# Nanobody mutations against a bacterial four helix bundle protein

The target is a bacterial four helix bundle protein: MKESLVYEKSFKFAMRIVNLYKYLCKQKNEYILSKQVLRSGTSIGANVKEALQSQSKKDFLSKINISLKEASEINYWLKLLVATNYIDNNISKDILNECNELNKILTSIVKTTKQNLNKVEN

The starting nanobody, numbered sequentially along its chain, is: QWQLVESGGGLVQAGGSLRLSCTASGFTFRIILMGWYRQTAGNEREWVAWITSGGITIYADSVKGRFTISRDNAKNTVYLQMNSLKPEDTAVYYCAAGATSDESYVAKAYWGQGTPVTVSS

Every structure and outcome here reflects how a prediction model sees the interface, and none comes from an experiment.

## A109E

What happens when glutamate replaces A109 in the binder's CDR3?

The mutation is predicted to destabilize the complex severely, so the starting design remains the reference. A109 lies against target S4 and L5, and its backbone hydrogen-bonds to that of target E3. With glutamate, the model cannot place the binder reliably. A long, charged side chain probably fits poorly so close to the target's N-terminal segment.

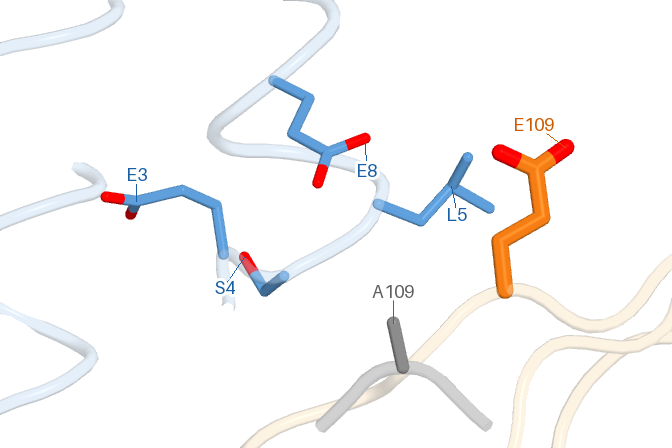
A109E is shown near target E3, S4, L5 and E8, with the old side chain gray, the new one orange and target residues blue. Each close-up shows one of several predicted models, with close polar atoms joined by dashes; the discussion ignores those that don't recur across predictions.

## Y105L

How does leucine compare with tyrosine at CDR3 position 105?

It is predicted to be neutral, and the reference keeps tyrosine. Y105 contacts target S56, K57 and F60, while leucine trades F60 for S54. The binder also loses hydrogen bonds to target T112 and E3 and a contact with L52. The contacts do not explain why these losses cost so little.

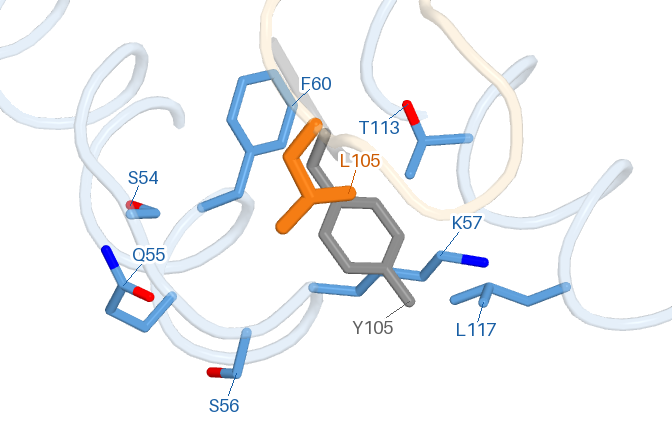
Y105L is shown with target S54, S56, K57 and F60.

## A109Q

What does uncharged glutamine do in place of binder A109?

This mutant is far less likely to bind, by the model, and is dropped. Alanine's close fit against target S4 and L5 gives way to an uncertain binding arrangement. Since glutamine fares like glutamate, size seems a likelier problem than charge.

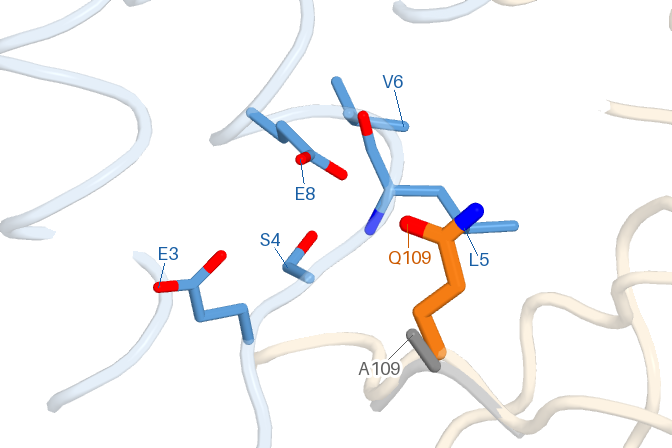
A109Q is overlaid on the reference pose beside target E3, S4 and L5.

## I32S/G98D

What follows from pairing serine at CDR1 position 32 with aspartate at CDR3 position 98?

The modelled interaction gets stronger, and this mutant becomes the reference. G98 only grazes target L5, whereas D98 rests against target S4 and L5 and hydrogen-bonds to S4 and the backbone of L5 and V6. These residues lie at the start of a helix, where exposed backbone NH groups suit a carboxylate.

Meanwhile, binder S32 gives up most of isoleucine's contact with target I109 and T112. Aspartate is therefore the likelier source of the gain, though this pair alone cannot establish that.

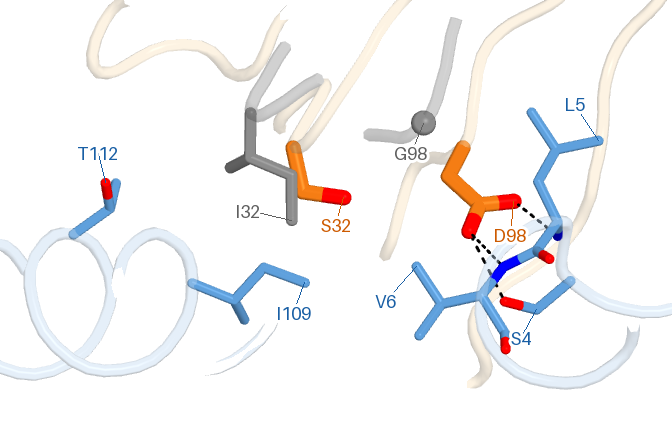
G98D and I32S appear with target S4, L5, V6, I109 and T112.

## D102E/A107D

How does CDR3 respond to glutamate at 102 and aspartate at 107?

The pair is predicted to be harmful and is not kept. Binder D102 brushes target K57, while E102 finds no lasting partner. Binder position 107 stays in marginal contact with target S4 and L52. Placing a charge near that leucine may be unfavorable, but such faint contacts offer no firm explanation.

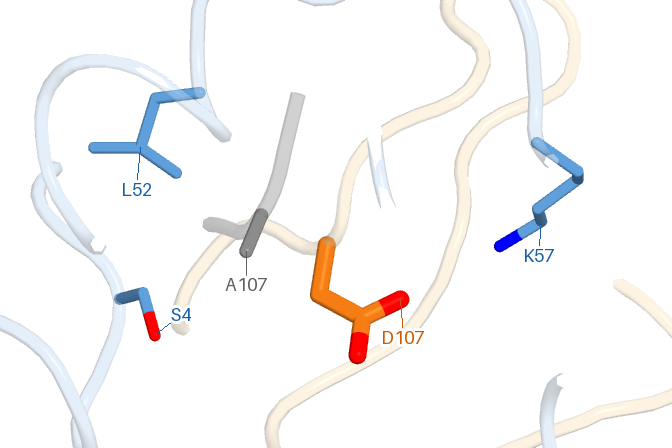
A107D is shown with target S4, L52 and K57.

## I58K/A109V

What if CDR2 takes lysine at 58 while CDR3 takes valine at 109?

The combination is predicted to be strongly deleterious, so the reference stands. In it, I58 meets target E101 and I105, and A109 touches target L5 while bonding to the backbone of target K2. The mutant has no dependable placement. Lysine may disrupt nonpolar packing and branched valine may crowd the target, but their effects cannot be separated.

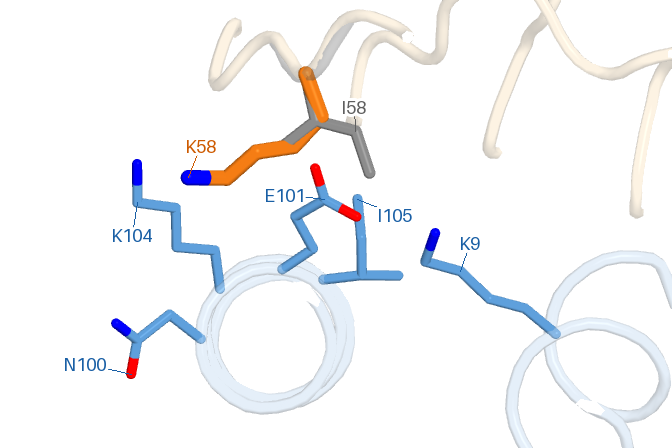
I58K is superimposed on the reference pose near target K9, E101, K104 and I105.

## I56V/V106I

Does it matter if CDR2 position 56 loses a carbon and CDR3 position 106 gains one?

Together the mutations are predicted to stabilize the complex, and both enter the reference. V56 preserves isoleucine's contacts with target K104 and S108. Where V106 only skims target L52, I106 nestles against target V6, L52 and F60. Better filling of this hydrophobic patch is a plausible cause, although neither mutation is tested alone.

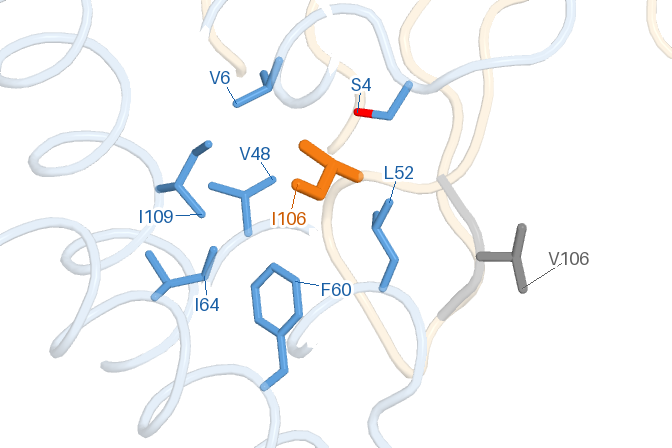
V106I is shown among target V6, L52 and F60, with the previous binder laid onto the new pose.

## A96Y/E103S

What comes of tyrosine at 96 and serine at 103, both in CDR3?

The modelled interaction gets much weaker, and neither mutation is retained. Binder A96 and E103 make only slight contact with target L5 and K57, respectively, yet the mutant settles into no convincing pose. Tyrosine may be too bulky beside L5, and serine may forfeit an attraction to K57.

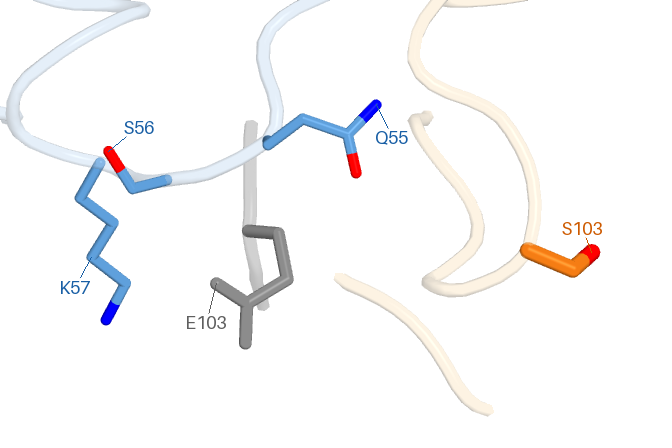
E103S is overlaid on the reference pose near target Q55, S56 and K57.

## A109E in the updated reference

How does glutamate at binder position 109 fare now that CDR3 carries D98 and I106?

It is again predicted to be very harmful, leaving the reference unchanged. A109 here touches target L5 and shares a backbone hydrogen bond with target E3, while the mutant cannot be positioned with confidence. The intervening mutations apparently make no room for glutamate.

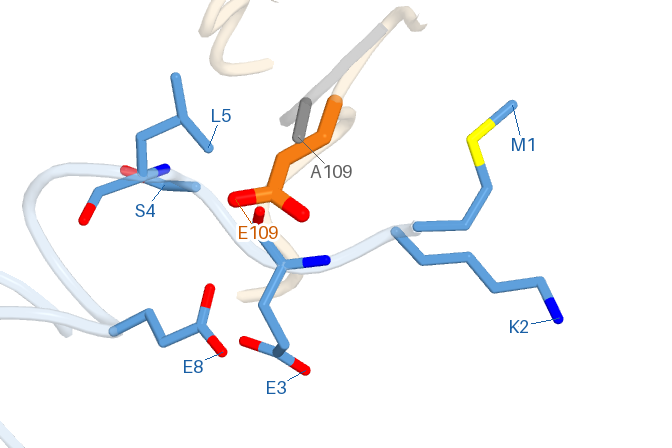
A109E is placed on the reference pose alongside target K2, E3, S4 and L5.

## G54L/D98E

What is the effect of leucine at CDR2 position 54 with glutamate at CDR3 position 98?

By the model, this mutant is less likely to bind, and it is set aside. E98 reproduces aspartate's hydrogen bonds to target S4, L5 and V6. G54 lies at the edge of target S108 and T112, whereas L54 reaches target K111.

Nearby, binder V56 loses target K104 and S108, and binder L33 loses target I105. Leucine may lift CDR2 away from the helix, or the longer acid may hold the binder differently.

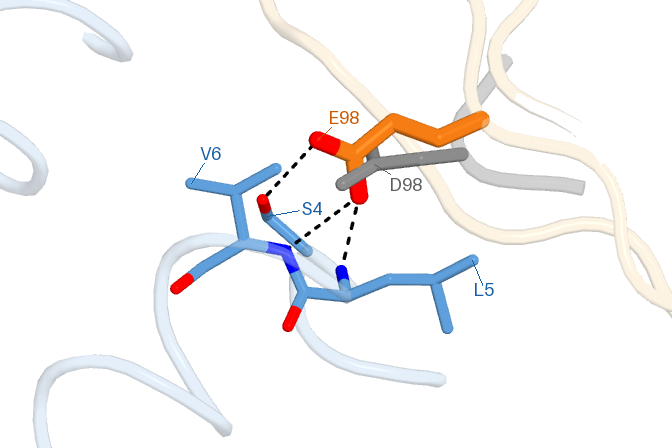
D98E appears beside target S4, L5 and V6.

## I106T/A109E

How does CDR3 fare with threonine at 106 and glutamate at 109?

The pair is predicted to destabilize the complex greatly and is discarded. In the reference, I106 contacts target V6, L52 and F60, and A109 adjoins target L5, but no trustworthy pose emerges for the mutant. A109E is already very damaging alone, so this says little about the smaller, more polar threonine.

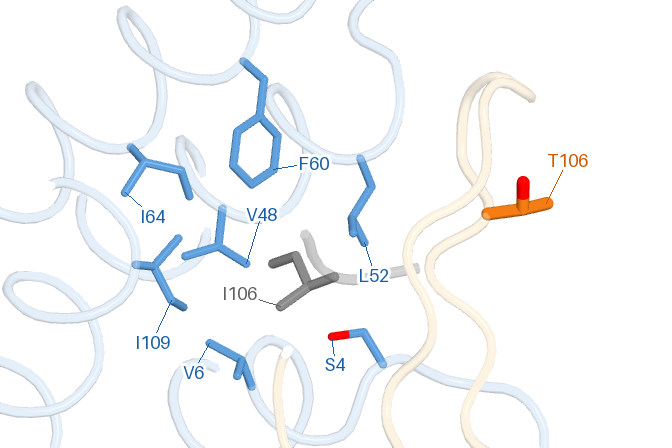
I106T is superimposed on the reference pose among target V6, L52 and F60.

## L33F/V56Y

What do aromatic rings do at CDR1 position 33 and CDR2 position 56?

They weaken the modelled interaction, so the reference is retained. F33 adds target L5 and V6 to leucine's contact with I105. Y56 keeps target K104, leaves S108 and hydrogen-bonds to N100.

However, the pose shifts: binder W47 loses target E101, binder W50 loses target V6, and binder T52 loses its hydrogen bond to target S108. The larger side chains seem to gain local contacts at their neighbors' expense.

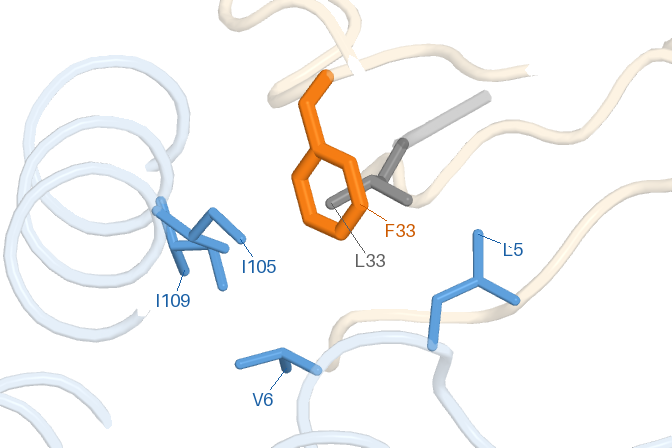
L33F is shown with target L5, V6, I105 and I109.

## T57E/K108Y

What results from glutamate at CDR2 position 57 plus tyrosine at CDR3 position 108?

These mutations are predicted to be deleterious and are not carried forward. T57 makes a backbone hydrogen bond to target K104, while E57 has no consistent contact. Binder K108 hovers near target K2, E3 and S4, while Y108 leans on target M1. The backbone bond between binder A109 and target E3 also disappears, suggesting that the new packing does not repay the lost hydrogen bonds.

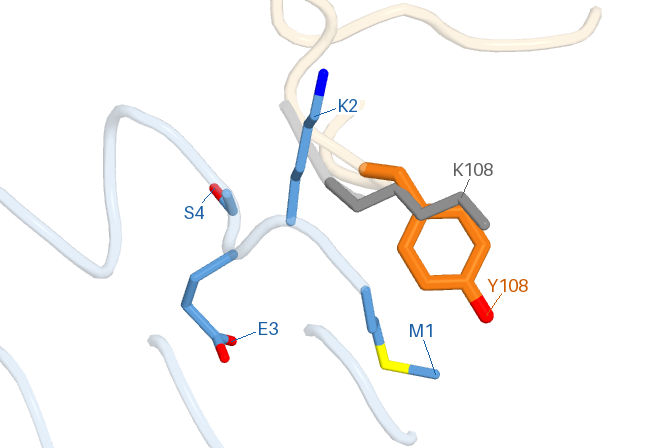
K108Y appears with target M1, K2, E3 and S4.

## S32I

What happens when CDR1 position 32 returns to isoleucine?

The reversal is predicted to be beneficial, and this mutant becomes the reference. S32 has no stable target partner, whereas I32 restores a hydrophobic contact with target I109. This supports the inference that G98D drives the earlier gain despite the accompanying serine. A favorable pair can thus conceal an unfavorable mutation.

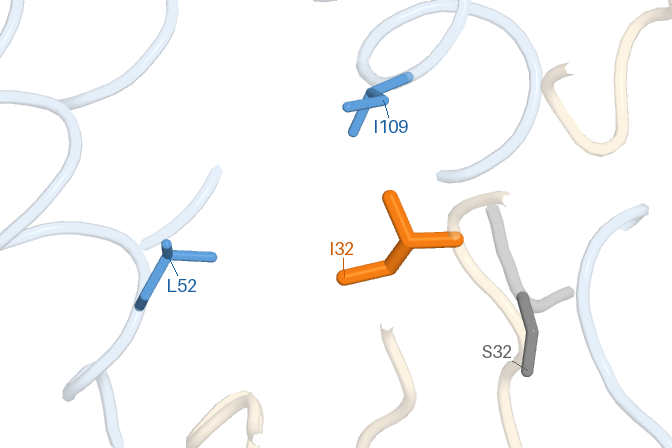
S32I is shown near target L52 and I109.

## D98S/A107W

What do serine at 98 and tryptophan at 107 do together in CDR3?

The model makes this mutant far less likely to bind, and the reference holds. S98 lacks aspartate's hydrogen bonds to target S4, L5 and V6 and scarcely reaches L5. W107 spreads across target L52, F60 and I109 but loses alanine's backbone bond to L52. Binder Y105 also loses its backbone bond to target S54. Extra hydrophobic contact apparently cannot replace these polar anchors, though either mutation could dominate.

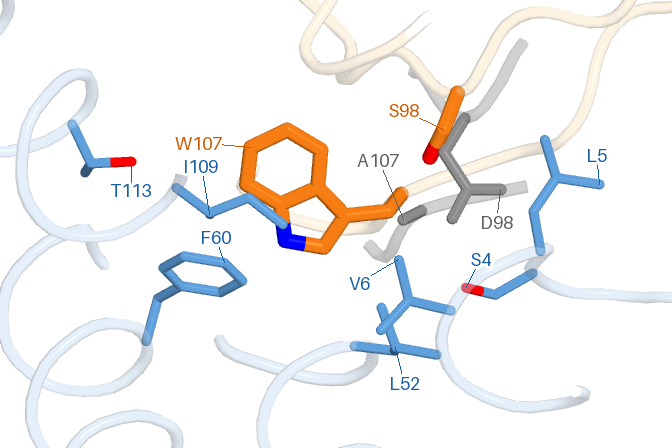
A107W and D98S are shown with target S4, L5, V6, L52, F60 and I109.

## I56V/G98D/V106I

The best design overall carries these mutations and is predicted to be far more likely to bind than the starting nanobody: QWQLVESGGGLVQAGGSLRLSCTASGFTFRIILMGWYRQTAGNEREWVAWITSGGVTIYADSVKGRFTISRDNAKNTVYLQMNSLKPEDTAVYYCAADATSDESYIAKAYWGQGTPVTVSS

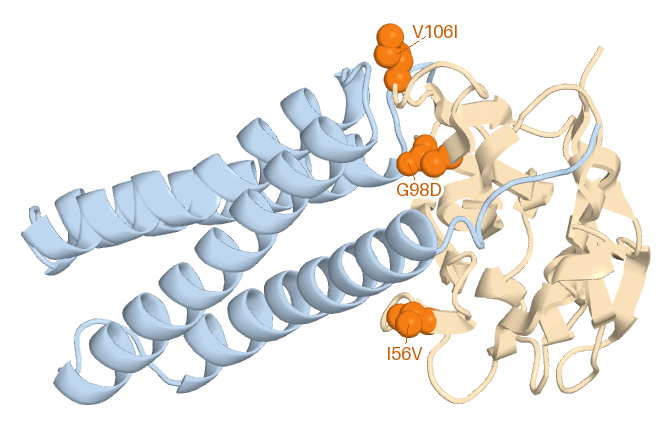
The final complex shows the target in pale blue and the binder in pale orange, with side chains that differ from the start as orange spheres.

## What this target wants from a binder

The predictions favor aspartate at binder position 98, where it can cap the target helix beginning at L5 and V6. Binder Y37, W50, A96, A109 and W111 surround target L5 with aromatic and small nonpolar side chains. Alanine at 109 is the clearest preference, since glutamate and glutamine are each predicted to be very harmful alone.

Elsewhere, the model favors moderately sized hydrophobic residues: binder I32 against target I109, V56 against target K104 and S108, and I58 against target I105. Binder I106 is favored together with V56, although its contact moves to target Q53 in the final design. Backbone hydrogen bonds from binder Y105, A107 and A109 tie CDR3 to target S54, L52 and K2, respectively.

The predictions argue against enlarging binder position 109. More tentatively, because the evidence comes from paired mutations, they disfavor bulky residues at binder positions 33, 54, 56, 96 and 107, and new charges at 57, 58 and 107.